How does a small protein hold on to a surface where oily side chains lie among positive charges, spread over helices, strands and loops? Burying hydrocarbon is favorable, but any polar group buried with it needs a partner to replace the water it loses. That is the problem posed by our target, a YCII-related domain-containing protein from Didymodactylos carnosus.

Target sequence: MLSSLRRLVNTKYLTPVRLSSLSQTPQKSENDVKLYILEYHYVKDATEKRQPYREEHLKLASKLAKANKIILAGATEQPPTGGVLIWRNTSVEEITEFVRKDPYVQNGVVTKWTIKPFLAVVGAKEFSNDLLKV

Starting sequence of the 66-residue minibinder: MEEFRKRVERFMKNQDGSYYGSSGEKEAKTAEDYAEILPDIIEFNFPDTTEEEKDVIFEVFEEKLQ

Computed backbone of the complex, before any changes:
Amino acid sequence: MLSSLRRLVNTKYLTPVRLSSLSQTPQKSENDVKLYILEYHYVKDATEKRQPYREEHLKLASKLAKANKIILAGATEQPPTGGVLIWRNTSVEEITEFVRKDPYVQNGVVTKWTIKPFLAVVGAKEFSNDLLKV
Amino acid sequence: MEEFRKRVERFMKNQDGSYYGSSGEKEAKTAEDYAEILPDIIEFNFPDTTEEEKDVIFEVFEEKLQ
């Protein structure tokens, strides 16, 4: 039996005029983009809430670091309020796939996430050859 | 199924009243609020779920409205 909430969703938010995820998003392709920043905002008390998922999360990120797609990933602040994952050799689509598979996202430790091109113009010596927009 | 229900309960508890919808992060208080956000939650946080699993998702969120 369908719940009252499911019936409300079916009636109001799944009608033919809803185009929120496929055709309403502004599109811009940056073929010369070398870096992306994936930013996470964490729920309150994320240190405790993330613990059941932390091993799998780090395993996913480590796989991408070994594949030369994540340069650096870490939490912001102590105790953590968010995370930053810096990406190369990738696309918005690939980063979105990581987000969808991330147990932090699937289990509600992350409340918001964004993906932004990062147009680096200054970097330390070890970054200048690969990371700067030229 | 019981483990899936526990996962949905953890998701809702961890989000602690803040959810993502088509118009961004939102504090959900009413059935209308939940109805706005649940299609995106299912698409992005519970992909590839069966109709039976979706029924469980809706049941857990509806309990919050009690």

Every structure and binding outcome here is computed, and none is measured. Each mutant is built on the best design so far, the current lead, and compared with it. Substitutions are always in the binder. We begin with the starting design, which has no reliable pose on the target and so no contacts we can assign.

Take K13->M and N14->R in the first helix, with Y20->I in the first strand. Is this mutant predicted to be a better binder than the current lead?

Result: No, it is predicted to be poorer, and its pose remains uncertain. A positive charge moves along the helix and an aromatic ring disappears, but we cannot separate their effects.

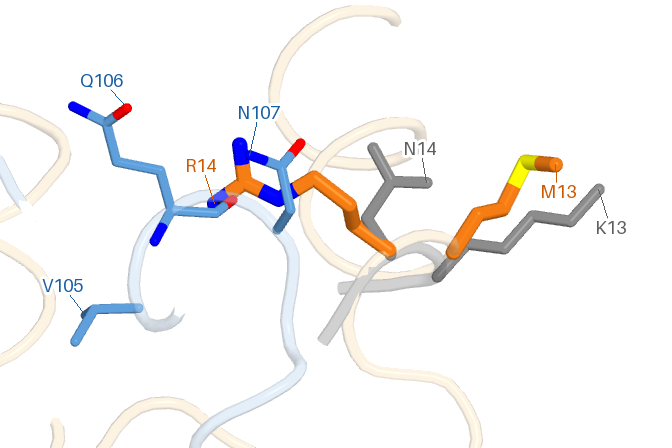
N14->R and K13->M near target V105, Q106 and N107, with the lead overlaid on the mutant's pose and, as in all close-ups, old side chains gray, new ones orange and target residues blue. Here and below, any dashes link polar atoms that lie close in one sampled model; the text goes by what most predictions agree on, which may be fewer bonds.

Now try E36->I in the second helix, with E51->N and K54->R in the third, none with known contacts. True or false: the model makes this a weaker binder.

Result: False; predicted binding barely shifts, and the lead stays. None of the new side chains keeps steady contact with the target, which may be why removing two acids matters so little.

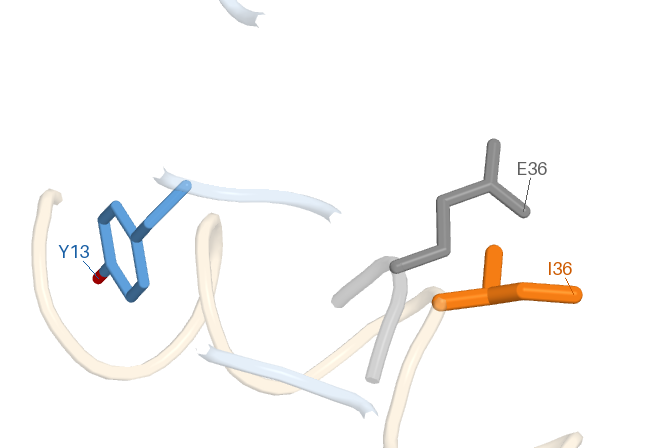
E36->I, shown with target Y13.

Suppose we make R10->N and N14->E in the first helix and E62->T in the third, again without contacts to guide us. Would the binder be expected to lose grip?

Result: Yes, its predicted grip loosens. The first helix becomes more negative, but with no dependable pose we cannot tie that to anything on the target.

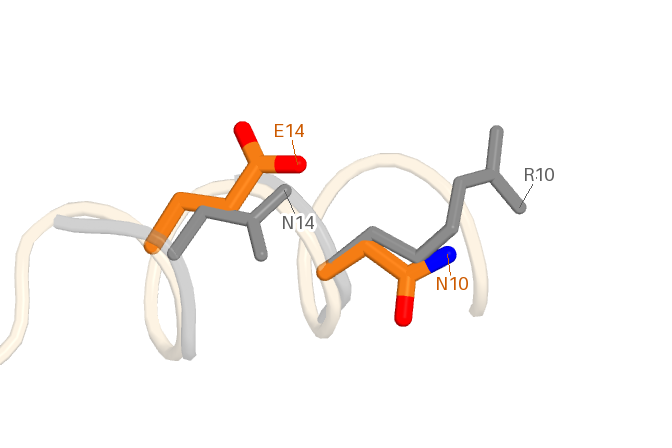
N14->E and R10->N, with no target residue close enough to draw.

Say we combine R10->H and N14->D with E43->F, which trades a second-helix acid for an aromatic ring. None of the old residues has an assigned partner. Does the model give a gain, a loss or no real change?

Result: A predicted loss, with the pose still unresolved. Every mutant so far that replaces binder N14 has suffered, though each has carried other substitutions.

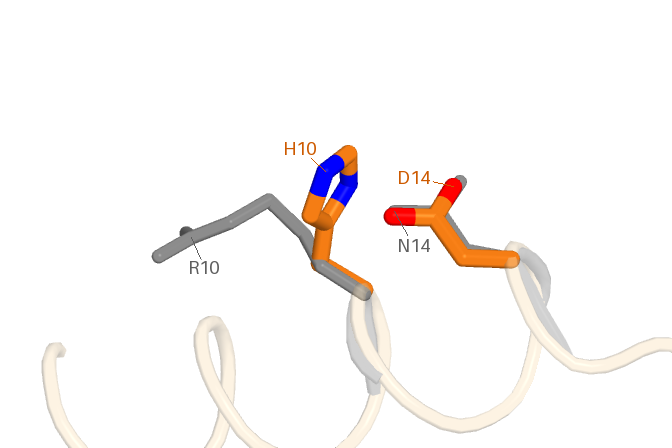
N14->D and R10->H, with no target residue within drawing range.

Consider three phenylalanines with no known target contacts: F11->Y in the first helix, F46->H in a loop and F61->A in the third helix. Who can tell me whether predicted affinity rises or falls?

Result: Predicted affinity falls, and no clear pose emerges. Each substitution makes a side chain more polar or smaller, which could disturb the binder's own packing, but that is a guess.

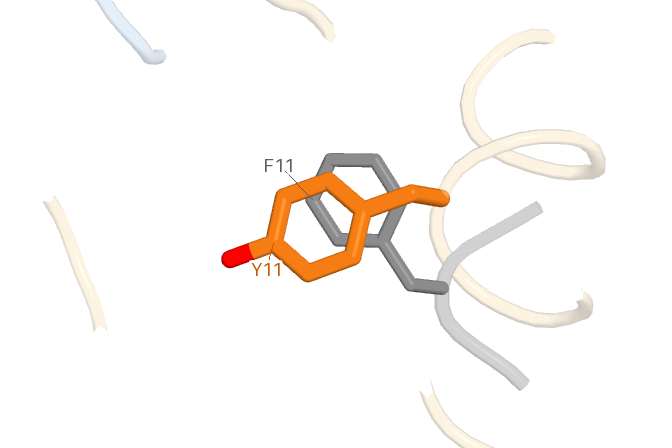
F11->Y, with no target residue near enough to show.

What about N14->E alone, replacing a first-helix amide of unknown contacts with a longer, acidic side chain? Does the model call this a better binder?

Result: No, it calls it a poorer one. This substitution is enough to do harm by itself, although the uncertain pose offers no reason why.

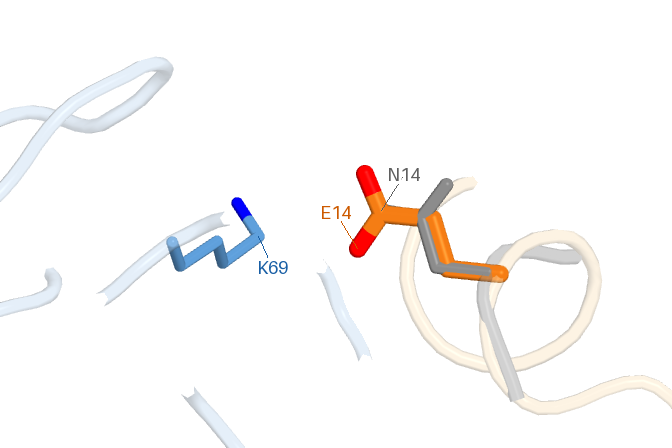
N14->E, shown with target K69.

A35->H and L38->N put polar groups at two hydrocarbon positions in the second helix, neither with an assigned partner. True or false: predicted binding weakens.

Result: True, it is predicted to weaken, and the binder still finds no settled position. Alanine and leucine both favor helices, so the pair may cost helical stability as well as oily surface.

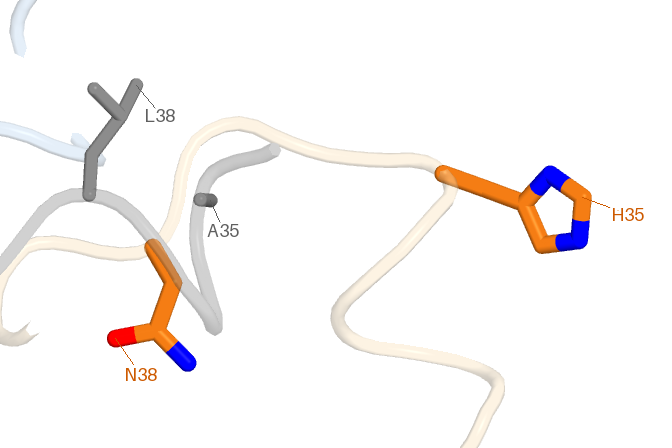
A35->H and L38->N, with no target residue close enough to draw.

F46->V shrinks a loop residue, of unknown contacts, while keeping it hydrophobic. Would this mutant lose grip in the model?

Result: Yes, the modelled grip loosens, with no trustworthy pose. Both mutants lacking this phenylalanine have fared worse, so its large, nonpolar ring may help shape the loop.

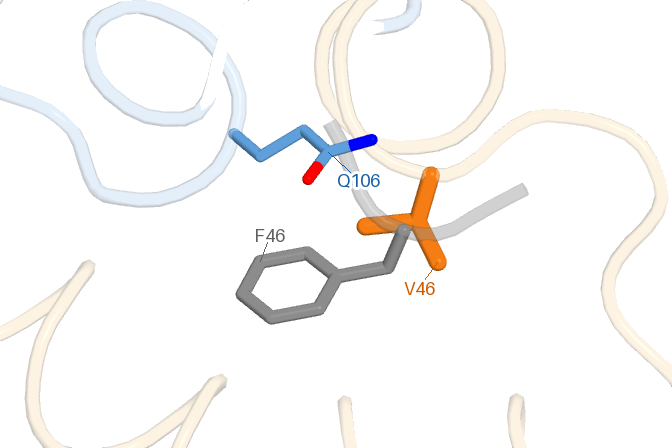
F46->V, shown with target Q106.

Say we make L38->I in the second helix, where the leucine has no assigned contact, keeping the size and moving the branch. Gain, loss or no real change in predicted binding?

Result: No real change is predicted, and we keep the lead. The pose stays uncertain. Since the earlier mutant with asparagine here lost ground, hydrophobicity may matter more than shape, although that mutant also changed binder A35.

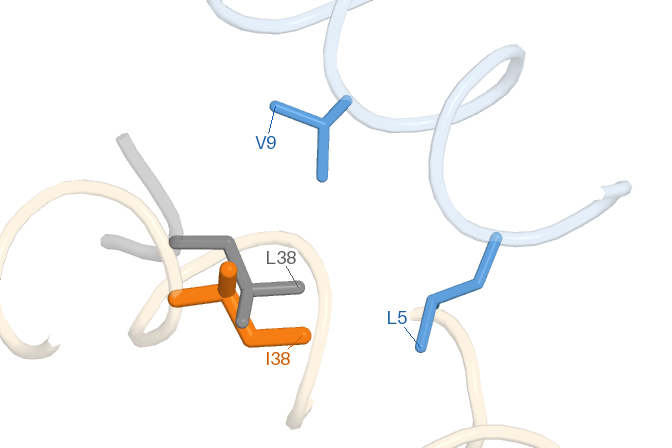
L38->I, shown with target L5 and V9.

N14->D turns the first-helix amide, still without a known partner, into an acid of nearly identical shape. Can you tell whether it loses or gains affinity in the model?

Result: It loses predicted affinity, again without a reliable pose. Both acids now cost something alone, and arginine was part of a poorer mutant. Perhaps this position prefers a neutral side chain that can both donate and accept hydrogen bonds.

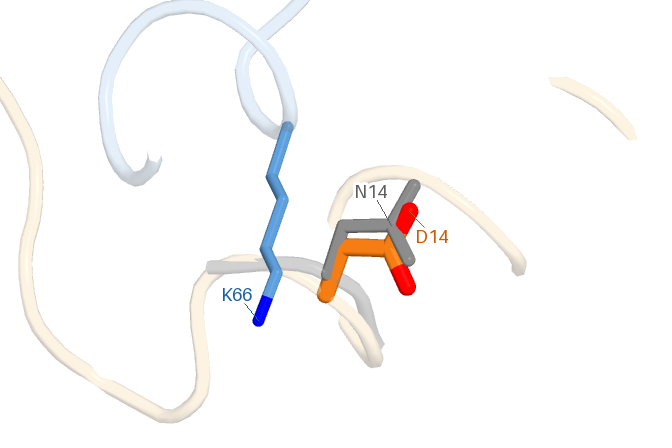
N14->D, shown with target K66.

Next come Y20->S in the first strand, and E32->M and E36->W in the second helix, all without established contacts. Is this predicted to be the better binder?

Result: No, the prediction is a poorer binder. Swapping two acids for large hydrophobic groups brings no definite pose. Both mutants lacking binder Y20 have done worse, but neither isolates it.

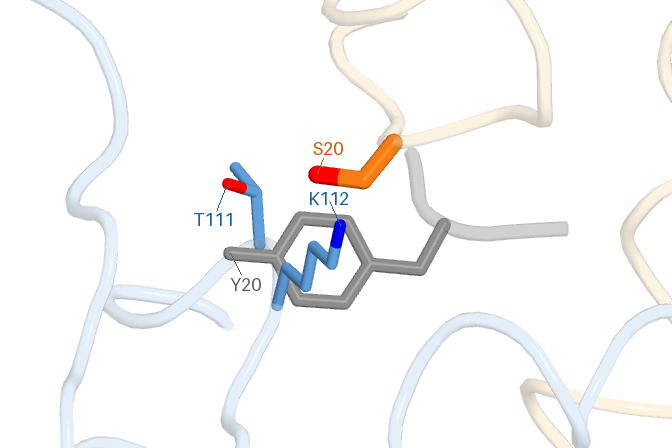
Y20->S, shown with target T111 and K112.

Take S22->Y in a loop, with E51->D and E62->Q in the third helix, where we likewise know of no partners. True or false: the binder is predicted to weaken.

Result: False; computed binding hardly moves, and the lead is unchanged. With the pose unresolved, this says little about what these positions would need in a formed interface.

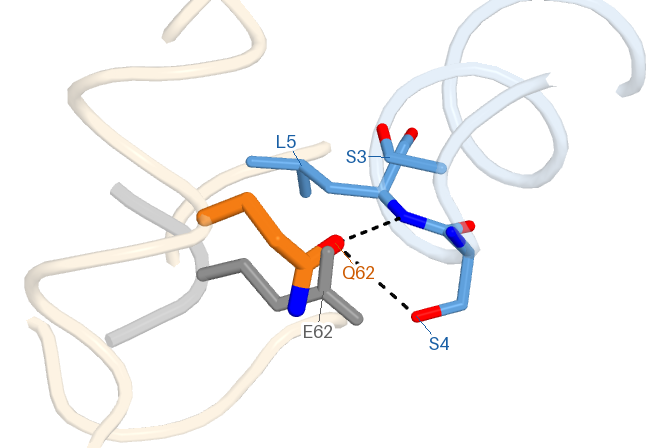
E62->Q, shown with target S3, S4 and L5.

Suppose we make F44->L in the second helix, P47->F in the following loop and E62->D in the third helix. The old residues have no assignable contacts. Would the predicted grip loosen?

Result: No, it tightens in the model, and this mutant becomes the current lead. We now have contacts to read. The backbone of binder L44 hydrogen-bonds to target W113, while binder F47 lies against target V99, R100 and W113. Binder D62 rests on target S3 and L5 and hydrogen-bonds to the backbone of S4.

A phenyl ring suits a patch made of valine, tryptophan and the hydrocarbon stem of arginine, and a short carboxylate is well suited to backbone amides near the start of a helix. Both may help, but this mutant cannot divide the credit among its three substitutions.

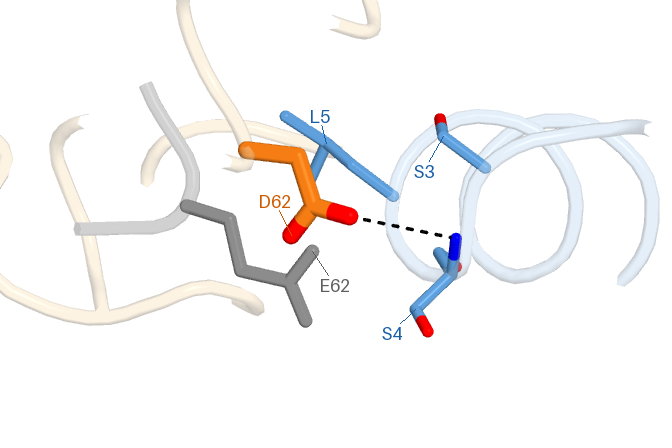
E62->D, shown with target S3, S4 and L5.

In this lead, E36 of the second helix leans on target Y13, and F61 of the third only grazes target L5. Say we make E36->K and F61->Y. Should we expect a gain, a loss or no real change?

Result: A large predicted gain, and both substitutions are carried forward. Yet binder K36 still leans on target Y13, and binder Y61 still only grazes L5. The new contacts lie elsewhere: binder N14 meets target G108, binder E32 hydrogen-bonds to target Y13, and the backbone of binder E51 hydrogen-bonds to target R6. The whole binder may be seating better, but the local contacts explain neither the size of the gain nor which substitution supplies it.

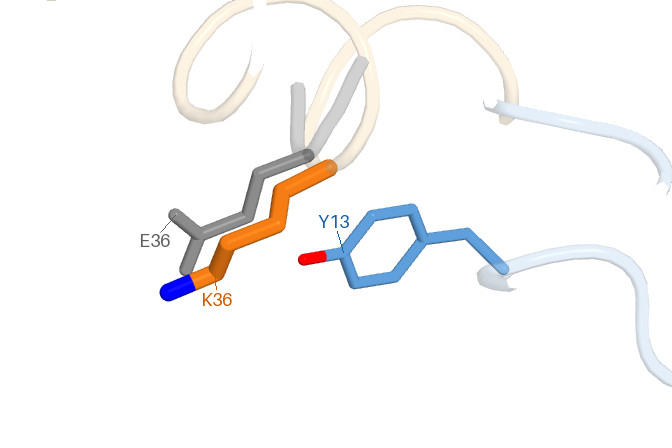
E36->K, shown with target Y13.

Binder E25, in the second strand, just brushes target Y42. E25->T replaces it with a shorter, neutral residue that generally suits strands. Who will say whether predicted affinity is lost or gained?

Result: Predicted affinity drops sharply, and the pose is no longer reliable. So faint a contact does not explain that. The glutamate's charge or reach may matter near this lysine-bearing part of the target.

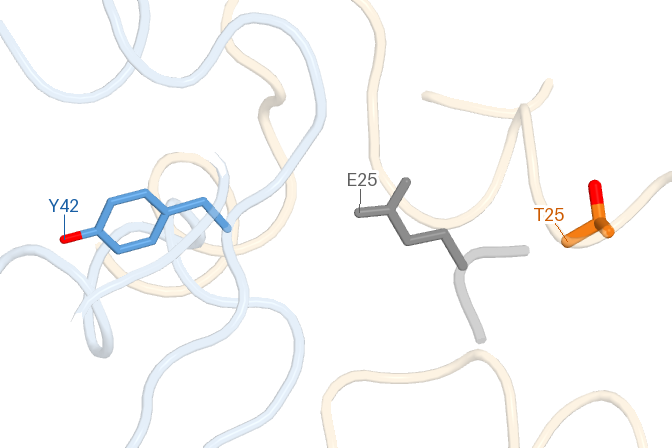
E25->T, shown with target Y42, the mutant overlaid on the lead's pose.

In the third helix, binder E51 holds target R6 through a salt bridge and a backbone hydrogen bond, while binder F58 packs against target L5, R6 and V9. With E51->D and F58->M, is the binder predicted to be better?

Result: No, it is predicted to be far poorer, and its placement becomes uncertain. Aspartate may fall short of the arginine, and flexible methionine may cover the target helix less well than a ring. E51->D appeared earlier in a mutant that changed little, but that one had no defined interface to lose, so either substitution could be responsible.

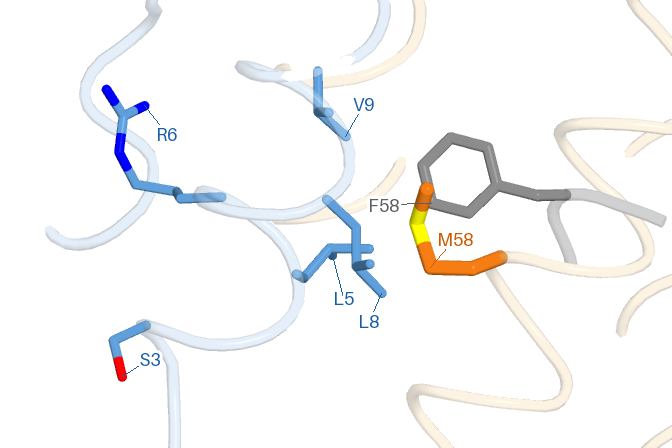
F58->M, shown with target S3, L5, R6, L8 and V9.

Binder L44, in the second helix, packs against target W113 and hydrogen-bonds to it through its backbone. L44->F restores the starting residue. True or false: this weakens predicted binding.

Result: True, predicted binding becomes much weaker and the defined pose is lost. This isolates leucine as important in the current lead. Either residue has the backbone for that hydrogen bond, so the likely issue is fit: the larger, rigid ring may keep the helix from settling against the tryptophan.

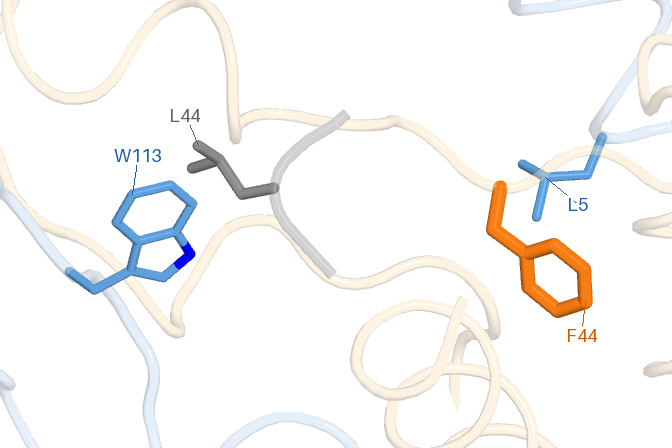
L44->F, shown with target L5 and W113, the mutant overlaid on the lead's pose.

Binder R10, in the first helix, hydrogen-bonds to target N107. Binder Q15, in a loop, touches target V43 and G108 and hydrogen-bonds to the backbone of V110, while binder Y19, in the first strand, skims target T111. With R10->K, Q15->E and Y19->M, would the modelled grip loosen?

Result: Yes, it loosens greatly in the model, and no dependable pose remains. Glutamate cannot donate a hydrogen bond as glutamine can, and it brings a charge to a largely nonpolar spot. That is a plausible cause, but the other two substitutions may contribute.

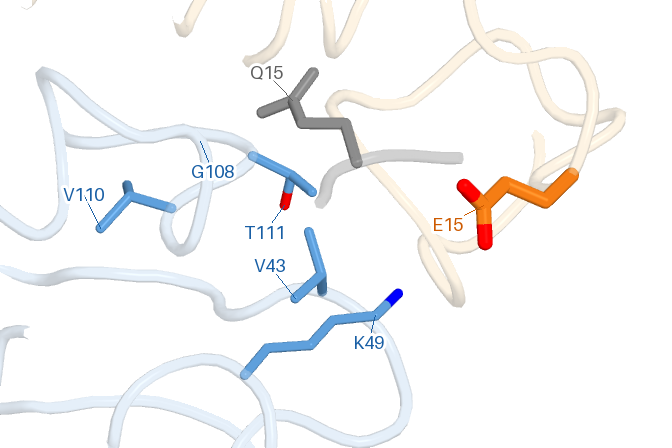
Q15->E, shown with target V43, K49, G108, V110 and T111, the mutant overlaid on the lead's pose.

Say we make Q15->F alone, at the loop residue that touches target V43 and G108 and bonds to the backbone of V110. Gain, loss or no real change in computed binding?

Result: A predicted gain, and this mutant becomes the lead. Binder F15 gives up the hydrogen bond and packs against target V43 and T111. Nearby, binder F11 now meets target Q106, and binder N14 and D16 engage target K49, the latter through a salt bridge. Binder R7, R10 and Y20 lose their respective contacts with target Q106, N107 and H41.

The glutamine's hydrogen bond is therefore dispensable. A preference for nonpolar cover would fit both this gain and the loss in the glutamate-bearing mutant, though the rearranged neighbors may supply part of the benefit.

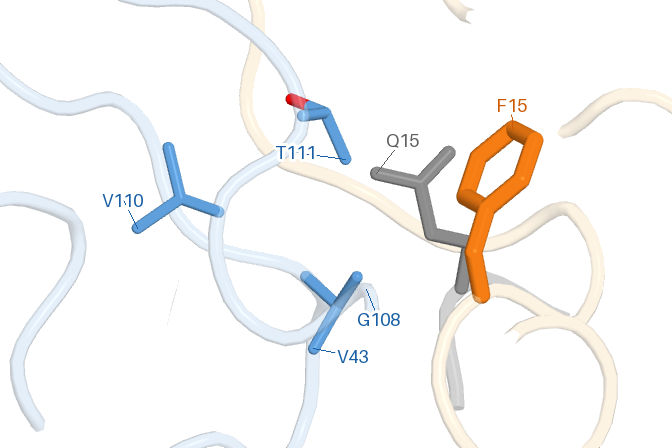
Q15->F, shown with target V43, G108, V110 and T111.

That mutant is the best design overall. It carries Q15->F, E36->K, F44->L, P47->F, F61->Y and E62->D, has a confidently modelled interface, and is predicted to bind far better than the starting design.

Final sequence: MEEFRKRVERFMKNFDGSYYGSSGEKEAKTAEDYAKILPDIIELNFFDTTEEEKDVIFEVYDEKLQ

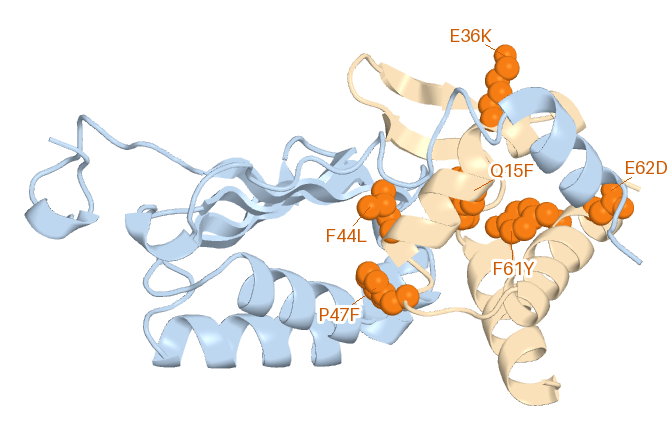
The whole final complex, with the target pale blue, the binder pale orange and side chains that differ from the start as orange spheres.

So what does this target want? The predictions favor well-fitted hydrophobic side chains in three regions. At target W113, they favor leucine over phenylalanine at binder position 44, with F47 alongside covering target R100, V105 and W113. At target V43 and T111, they favor phenylalanine over glutamine at binder position 15. Along the target helix bearing L5, V9 and Y13, the best design uses binder Y34, A35, K36, P39 and F58. Only positions 15 and 44 among these were tested singly, and K36 is supported only together with Y61.

Around those patches, the predictions favor acids facing the target's bases. Binder D16 pairs with target K49, E25 with K44, E32 with K12, D48 with R100, and both E51 and D55 with R6. Polar contacts to the target's backbone complete the interface: binder S18 and Y20 pair, strand to strand, with target K44 and Y42, while binder N14, N45 and D62 reach target N107, T111 and S4.

The predictions argue against an acid at binder position 14, valine at 46, threonine at 25 and a return to phenylalanine at 44. Less directly, they discourage a charge at 15 and altering E51 and F58 together. They also favor caution with residues that seem idle, since binder E25 hardly touched the target when replacing it caused a large predicted loss.